Mutating a nanobody against a NIPSNAP domain-containing protein

The target is a NIPSNAP domain-containing protein from Thalassotalea.

Target sequence: MKIQKTIASVILVMLFSLIGHSQAAQQISTIDFIKINNPYSKETLYFYENNWQVLREKAMNKGFIDSFMLIKVPATPQAPFHLMLITTYRNNEQFESREKNFSQLMSGSTGPMLLNNVPPEQFRTMIFNKTSSVVVTSEK

Starting nanobody, numbered sequentially along the chain: EVQLQASGGGLVQAGGSLRLSCAASRSILSDGPRGWYRQAPGKQRELVASISGRGGTPYPDSVKGRFAISRDNAENTVYLQMNSLKPEDTAVYYCNTLDHNGRVFWGQGTQVTVSS

All structures and binding effects described here are computed predictions, not measurements.

Q: Trial 1 takes the starting nanobody as the baseline and changes Leu98 to Asp and His100 to Asn in CDR3. Leu98 rests against target Phe47 and Pro112, while His100 hydrogen-bonds to target Arg56 and Glu99. What happens?

A: Computed binding is about the same, so the baseline stays. The nanobody sits differently, with Asp98 against target Pro120 and Asn100 against Pro112, so this says little about either residue in the original orientation.

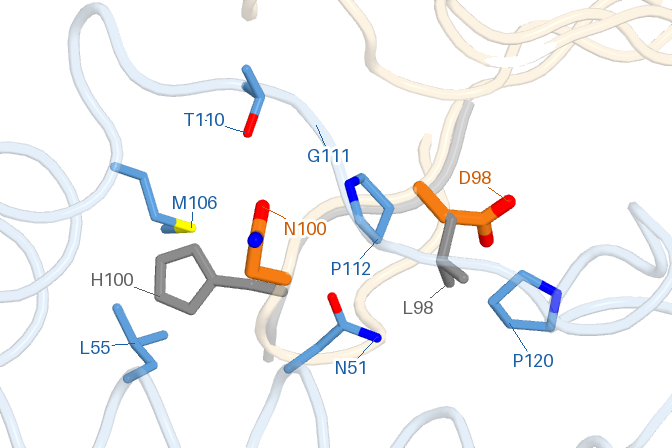
Leu98 to Asp and His100 to Asn near target Pro112 and Pro120, with the old binder overlaid on the new pose (old side chains gray, new orange, target blue). Each close-up shows one of several predicted models, with close polar atoms joined by dashes; only those that persist from model to model count as bonds in the text.

Q: Trial 2 changes Pro58 to Lys in CDR2 and Leu98 to Ile. Pro58 lies against target Thr110, and Leu98 against Phe47 and Pro112. How does the pair fare?

A: It is predicted to bind far better, and both mutations enter the baseline. Ile98 keeps the same partners, while Lys58 only grazes Thr110. Isoleucine may fit this hydrophobic patch better, but the contacts do not explain so large a gain.

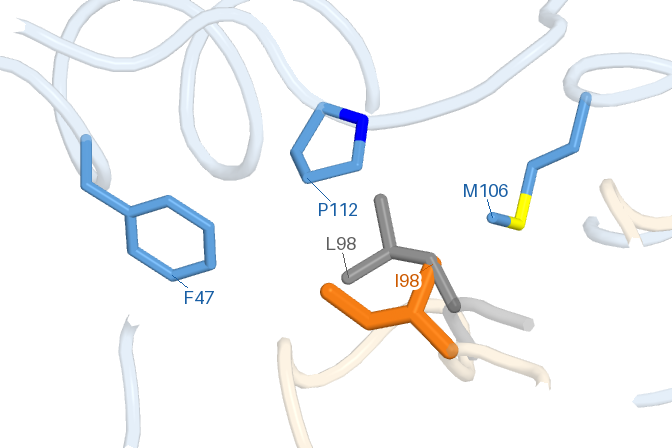
Leu98 to Ile beside target Phe47, Met106 and Pro112.

Q: Trial 3 changes His100 to Tyr and Asn101 to Arg. Both old residues hydrogen-bond to target Arg56, and His100 also to Glu99. What is the effect?

A: The pair is predicted to be tolerated, without gain, and is not kept. Tyr100 hydrogen-bonds to target Arg98, and Arg101 trades Arg56 for a salt bridge with target Asp32. New and lost interactions may cancel.

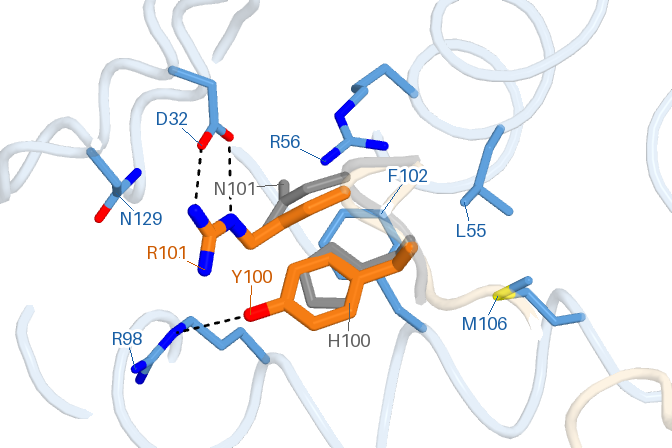
His100 to Tyr and Asn101 to Arg among target Asp32, Arg56, Arg98 and Phe102.

Q: Trial 4 changes Ile51 to Thr and Thr57 to Ile in CDR2. Both old residues only brush the target loop around Thr110. Does binding change?

A: Computed binding holds level, and the baseline stands. The new side chains are just as peripheral, which probably explains why their polarity matters little.

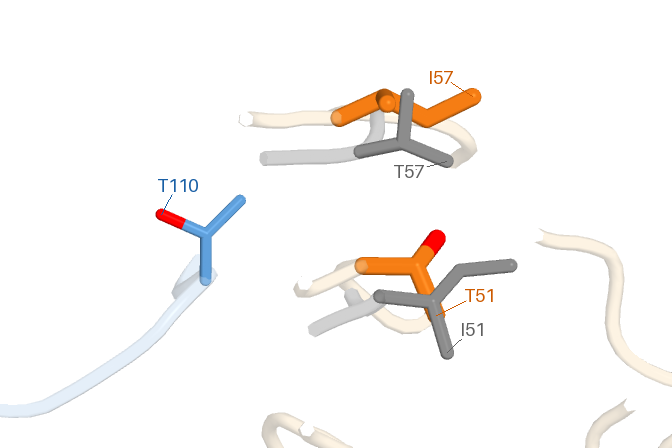
Ile51 to Thr and Thr57 to Ile near target Thr110.

Q: Trial 5 changes Leu29 to Lys in CDR1 and Arg103 to Leu in CDR3. The old residues touch target Ser103 and Met126, respectively. What follows?

A: The mutations are expected to hurt and are dropped. Binder Leu103 still meets Met126, but Lys29 hardly reaches the target, and binder Asp31, Pro33 and Val104 each lose a contact. Looser packing across both loops may be responsible.

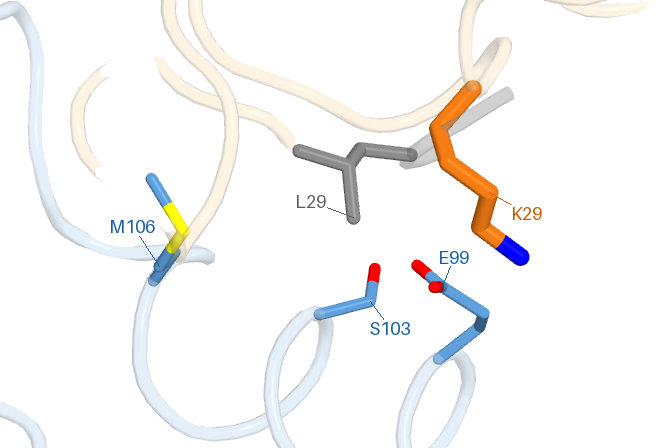
Leu29 to Lys near target Glu99, Ser103 and Met106.

Q: Trial 6 changes Asp31 to Leu in CDR1 and His100 to Tyr. Asp31 touches target Ser103 and Ser107, and His100 meets Arg56, Glu99 and Phe102. What is predicted?

A: Computed binding goes up, and both mutations join the baseline. Leu31 preserves the aspartate's contacts. Tyr100 keeps the backbone bond to Arg56, hydrogen-bonds to target Arg98 and lies along Arg98, Glu99 and Phe102. Covering more of this helix and shedding a charge at position 31 could both contribute, though Tyr100 brought no net gain in trial 3.

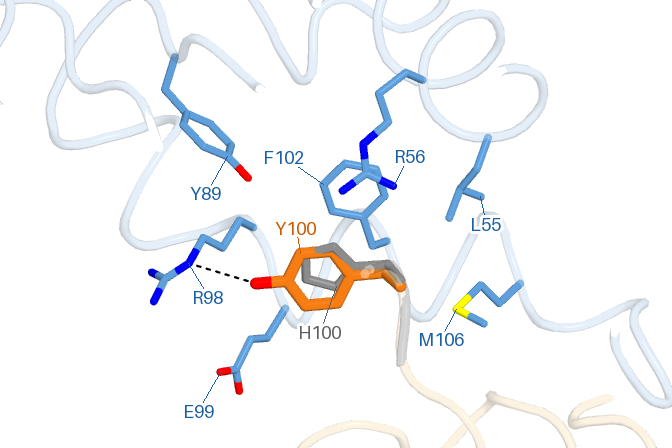
His100 to Tyr among target Arg56, Arg98, Glu99 and Phe102.

Q: Trial 7 changes Ser30 to Asp in CDR1 and Gly53 to Ile in CDR2. Ser30 grazes target Ser103, while Gly53 hydrogen-bonds to target Ser107, backbone to backbone. How does this compare?

A: It is predicted to bind far worse and is discarded. The model finds no reliable placement, so new contacts cannot be read. A branched side chain may prevent the close backbone approach that glycine allows.

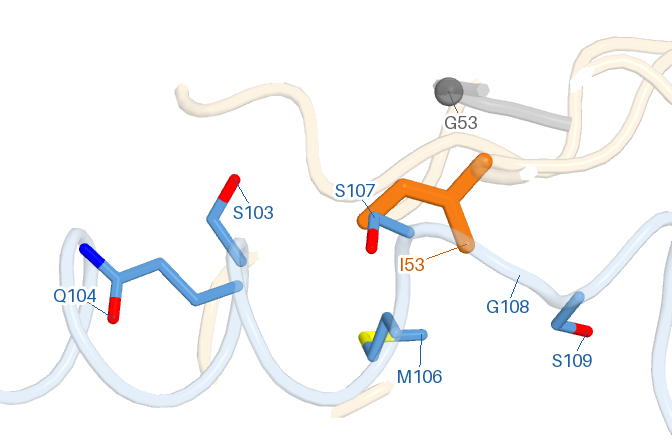
Gly53 to Ile, overlaid on the earlier pose, near target Ser107 and Gly108.

Q: Trial 8 changes Pro33 to Tyr in CDR1 and Ser50 to Gln in CDR2. Pro33 sits against target Thr110 and Gly111, and Ser50 hydrogen-bonds to the Thr110 backbone. What results?

A: Computed binding goes down sharply, so neither is kept. Both new residues reach target Pro112, but the Thr110 bond disappears, as does binder Leu31's bond to target Ser103. The larger side chains probably crowd the target loop.

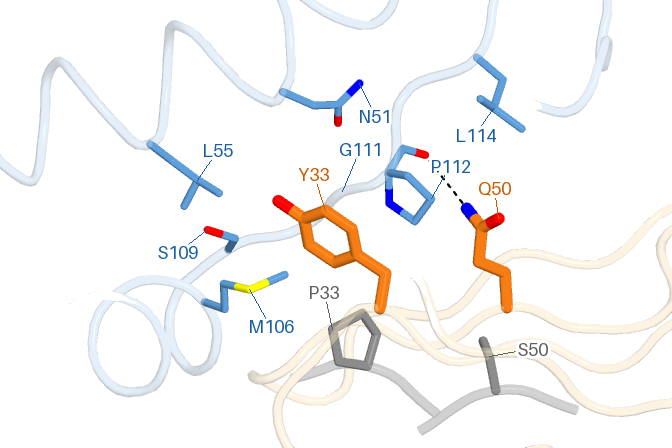
Pro33 to Tyr and Ser50 to Gln beside target Met106, Gly111 and Pro112.

Q: Trial 9 changes Leu29 to Phe and Ser52 to Thr. Leu29 now only skims target Ser103, while Ser52 in CDR2 bonds to the target's Ser107 backbone and touches Gly108 through Thr110. What happens?

A: The pair is predicted to be very damaging, and the baseline stays. Phe29 finds no stable partner, Thr52 retains only Thr110, and binder Ser50 loses its hydrogen bond. Even an extra methyl group at position 52 may be too much, although its effect is not isolated.

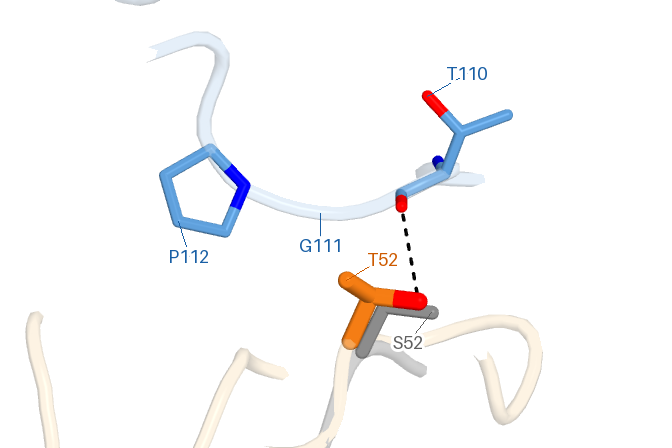
Ser52 to Thr near target Thr110, Gly111 and Pro112, with the old binder overlaid on the new pose.

Q: Trial 10 changes Ser50 to Tyr and, in CDR3, Asp99 to Phe. Ser50 bonds to target Thr110, and Asp99 scarcely reaches target Met106. How do the aromatics fare?

A: They are expected to hurt badly and are not adopted. No dependable pose emerges. One plausible cause is that a ring cannot fit where serine meets the loop.

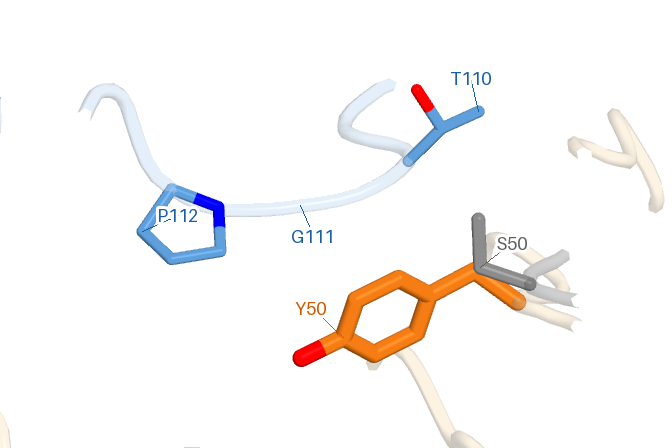
Ser50 to Tyr near target Thr110, Gly111 and Pro112.

Q: Trial 11 changes Gly32 to Tyr in CDR1 and Gly102 to Met in CDR3. Gly32 brushes target Ser103 and Met106, and the Gly102 backbone bonds to target Arg124. What is the effect?

A: This design is predicted to bind better and becomes the baseline. Tyr32 hydrogen-bonds to target Glu99 and lies against Ser103 and Met106. Met102 keeps the Arg124 bond and settles among target Phe47, Tyr48, Asn51 and Trp52. Both seem to fill unused space, with flexible, nonpolar methionine suiting a largely aromatic patch.

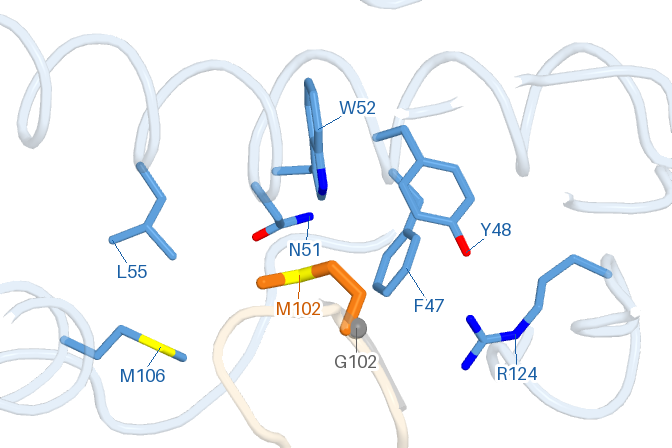
Gly102 to Met among target Phe47, Tyr48, Asn51, Trp52 and Arg124.

Q: Trial 12 changes Pro33 to Thr and Ser50 to Tyr. Pro33 touches target Met106, Thr110 and Gly111, and Ser50 bonds to Thr110. What is predicted?

A: Computed binding goes down steeply, and the pair is dropped. The nanobody shifts, leaving both new residues in only faint contact with Gly111. Bulk at position 50 is again a suspect, though losing proline's packing may also matter.

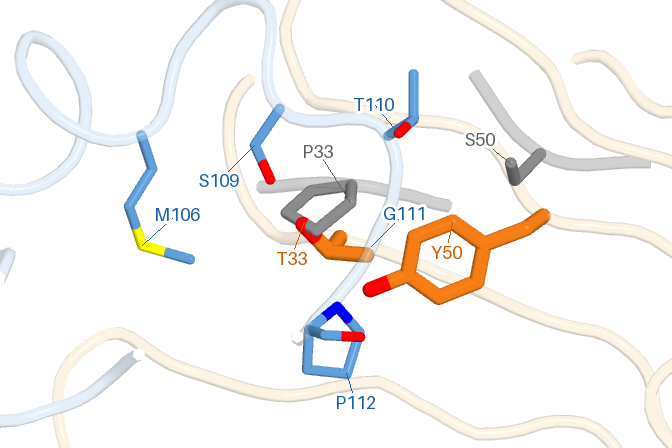
Pro33 to Thr and Ser50 to Tyr near target Met106, Thr110 and Gly111.

Q: Trial 13 changes Ile98 to Phe and Asp99 to Met. Ile98 contacts target Phe47 and Pro112, while Asp99 grazes target Met106. Does binding change?

A: The mutations are predicted to be neutral and are left out. Phe98 additionally reaches target Asn51, Met106 and Gly111, while Met99 stays marginal. Binder Leu31 and Tyr32 lose some packing, perhaps offsetting the ring's wider reach.

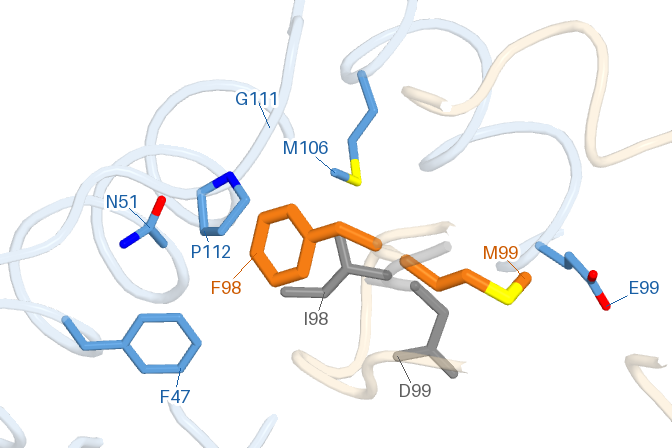
Ile98 to Phe and Asp99 to Met among target Phe47, Asn51, Met106 and Pro112.

Q: Trial 14 changes Ser50 to Trp and Ile51 to Leu. Ser50 bonds to target Thr110, and Ile51 skims Ser109 and Thr110. How does this compare?

A: The variant is predicted to bind far worse and is set aside. The pose moves, with Trp50 landing on target Leu114 and Leu51 still peripheral. The large ring probably pushes the nanobody out of register with the loop.

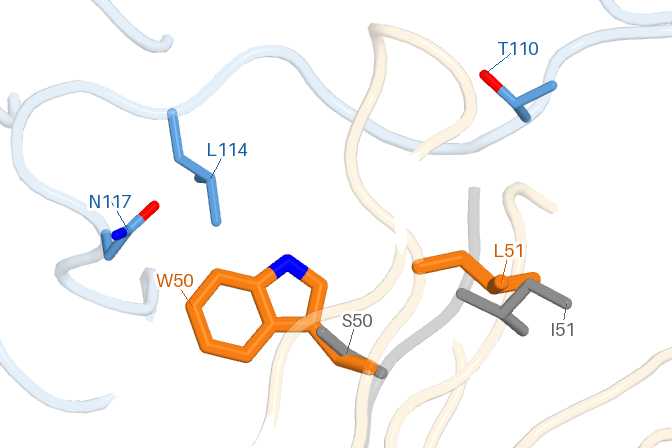
Ser50 to Trp and Ile51 to Leu near target Thr110 and Leu114, with the old binder overlaid on the new pose.

Q: Trial 15 changes Ser30 to Asp and Ser50 to Val. Ser30 has no lasting target contact, and Ser50 bonds to target Thr110. What follows?

A: Both are predicted to be tolerated, without gain, so the baseline stands. Asp30 finds no partner, and Val50 rests on Thr110 without the hydrogen bond. This suggests that size matters more than the hydroxyl at position 50, and that Gly53 to Ile was the likelier problem in trial 7.

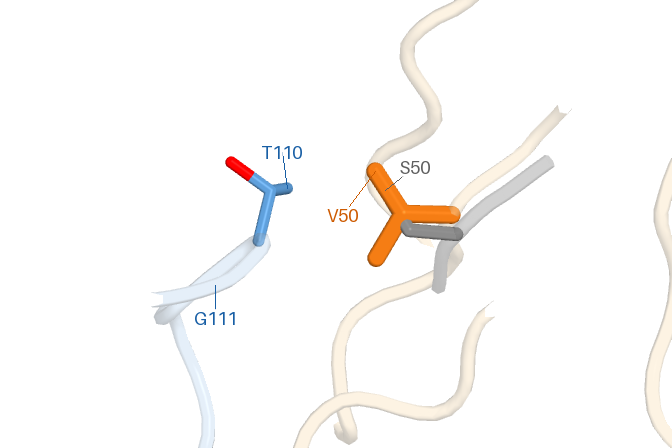
Ser50 to Val beside target Thr110 and Gly111.

Q: Trial 16 changes Ser52 to Tyr and Gly53 to Asp. Both old residues hydrogen-bond to the backbone of target Ser107. What results?

A: The pair is expected to hurt greatly and is discarded. The nanobody shifts and both bonds vanish, with Tyr52 moving to target Leu114 and Asn117 and Asp53 only skirting the loop. As in trials 7 and 9, this turn appears to lack room for larger residues.

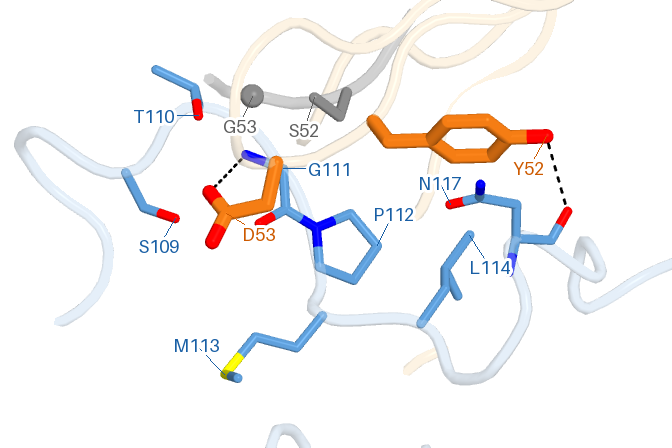
Ser52 to Tyr and Gly53 to Asp near target Thr110, Leu114 and Asn117, with the old binder overlaid on the new pose.

The best design comes from trial 11 and is predicted to bind far better than the start, with a confidently modelled interface. It carries Asp31 to Leu, Gly32 to Tyr, Pro58 to Lys, Leu98 to Ile, His100 to Tyr and Gly102 to Met.

Final sequence: EVQLQASGGGLVQAGGSLRLSCAASRSILSLYPRGWYRQAPGKQRELVASISGRGGTKYPDSVKGRFAISRDNAENTVYLQMNSLKPEDTAVYYCNTIDYNMRVFWGQGTQVTVSS

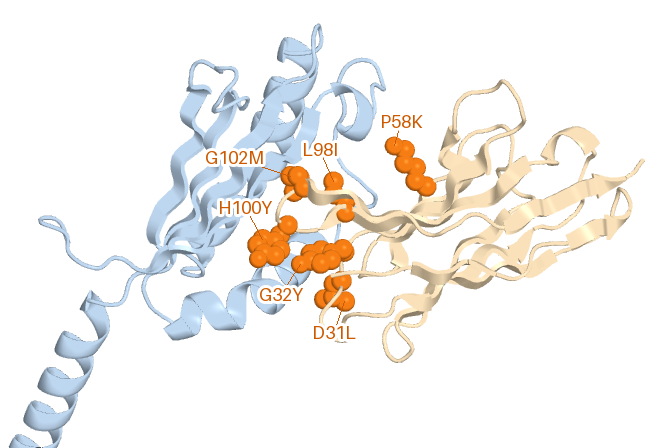
The final complex, with the target pale blue, the binder pale orange and the mutated side chains as orange spheres.

Against this target's helices, the predictions favor substantial nonpolar or aromatic side chains. Binder Leu31, Tyr32 and Tyr100 cover the target from Arg98 to Ser107, with the tyrosines adding hydrogen bonds, while binder Ile98 and Met102 cover the patch around target Phe47. These residues arrived in pairs, Ile98 with the peripheral Lys58, so individual contributions remain uncertain.

Along target Ser107 to Pro112, the predictions favor compact binder residues: proline at 33, serine or valine at 50, serine at 52 and glycine at 53. They disfavor bulky replacements there, and changes that trade CDR2's close fit to the target backbone for contacts elsewhere.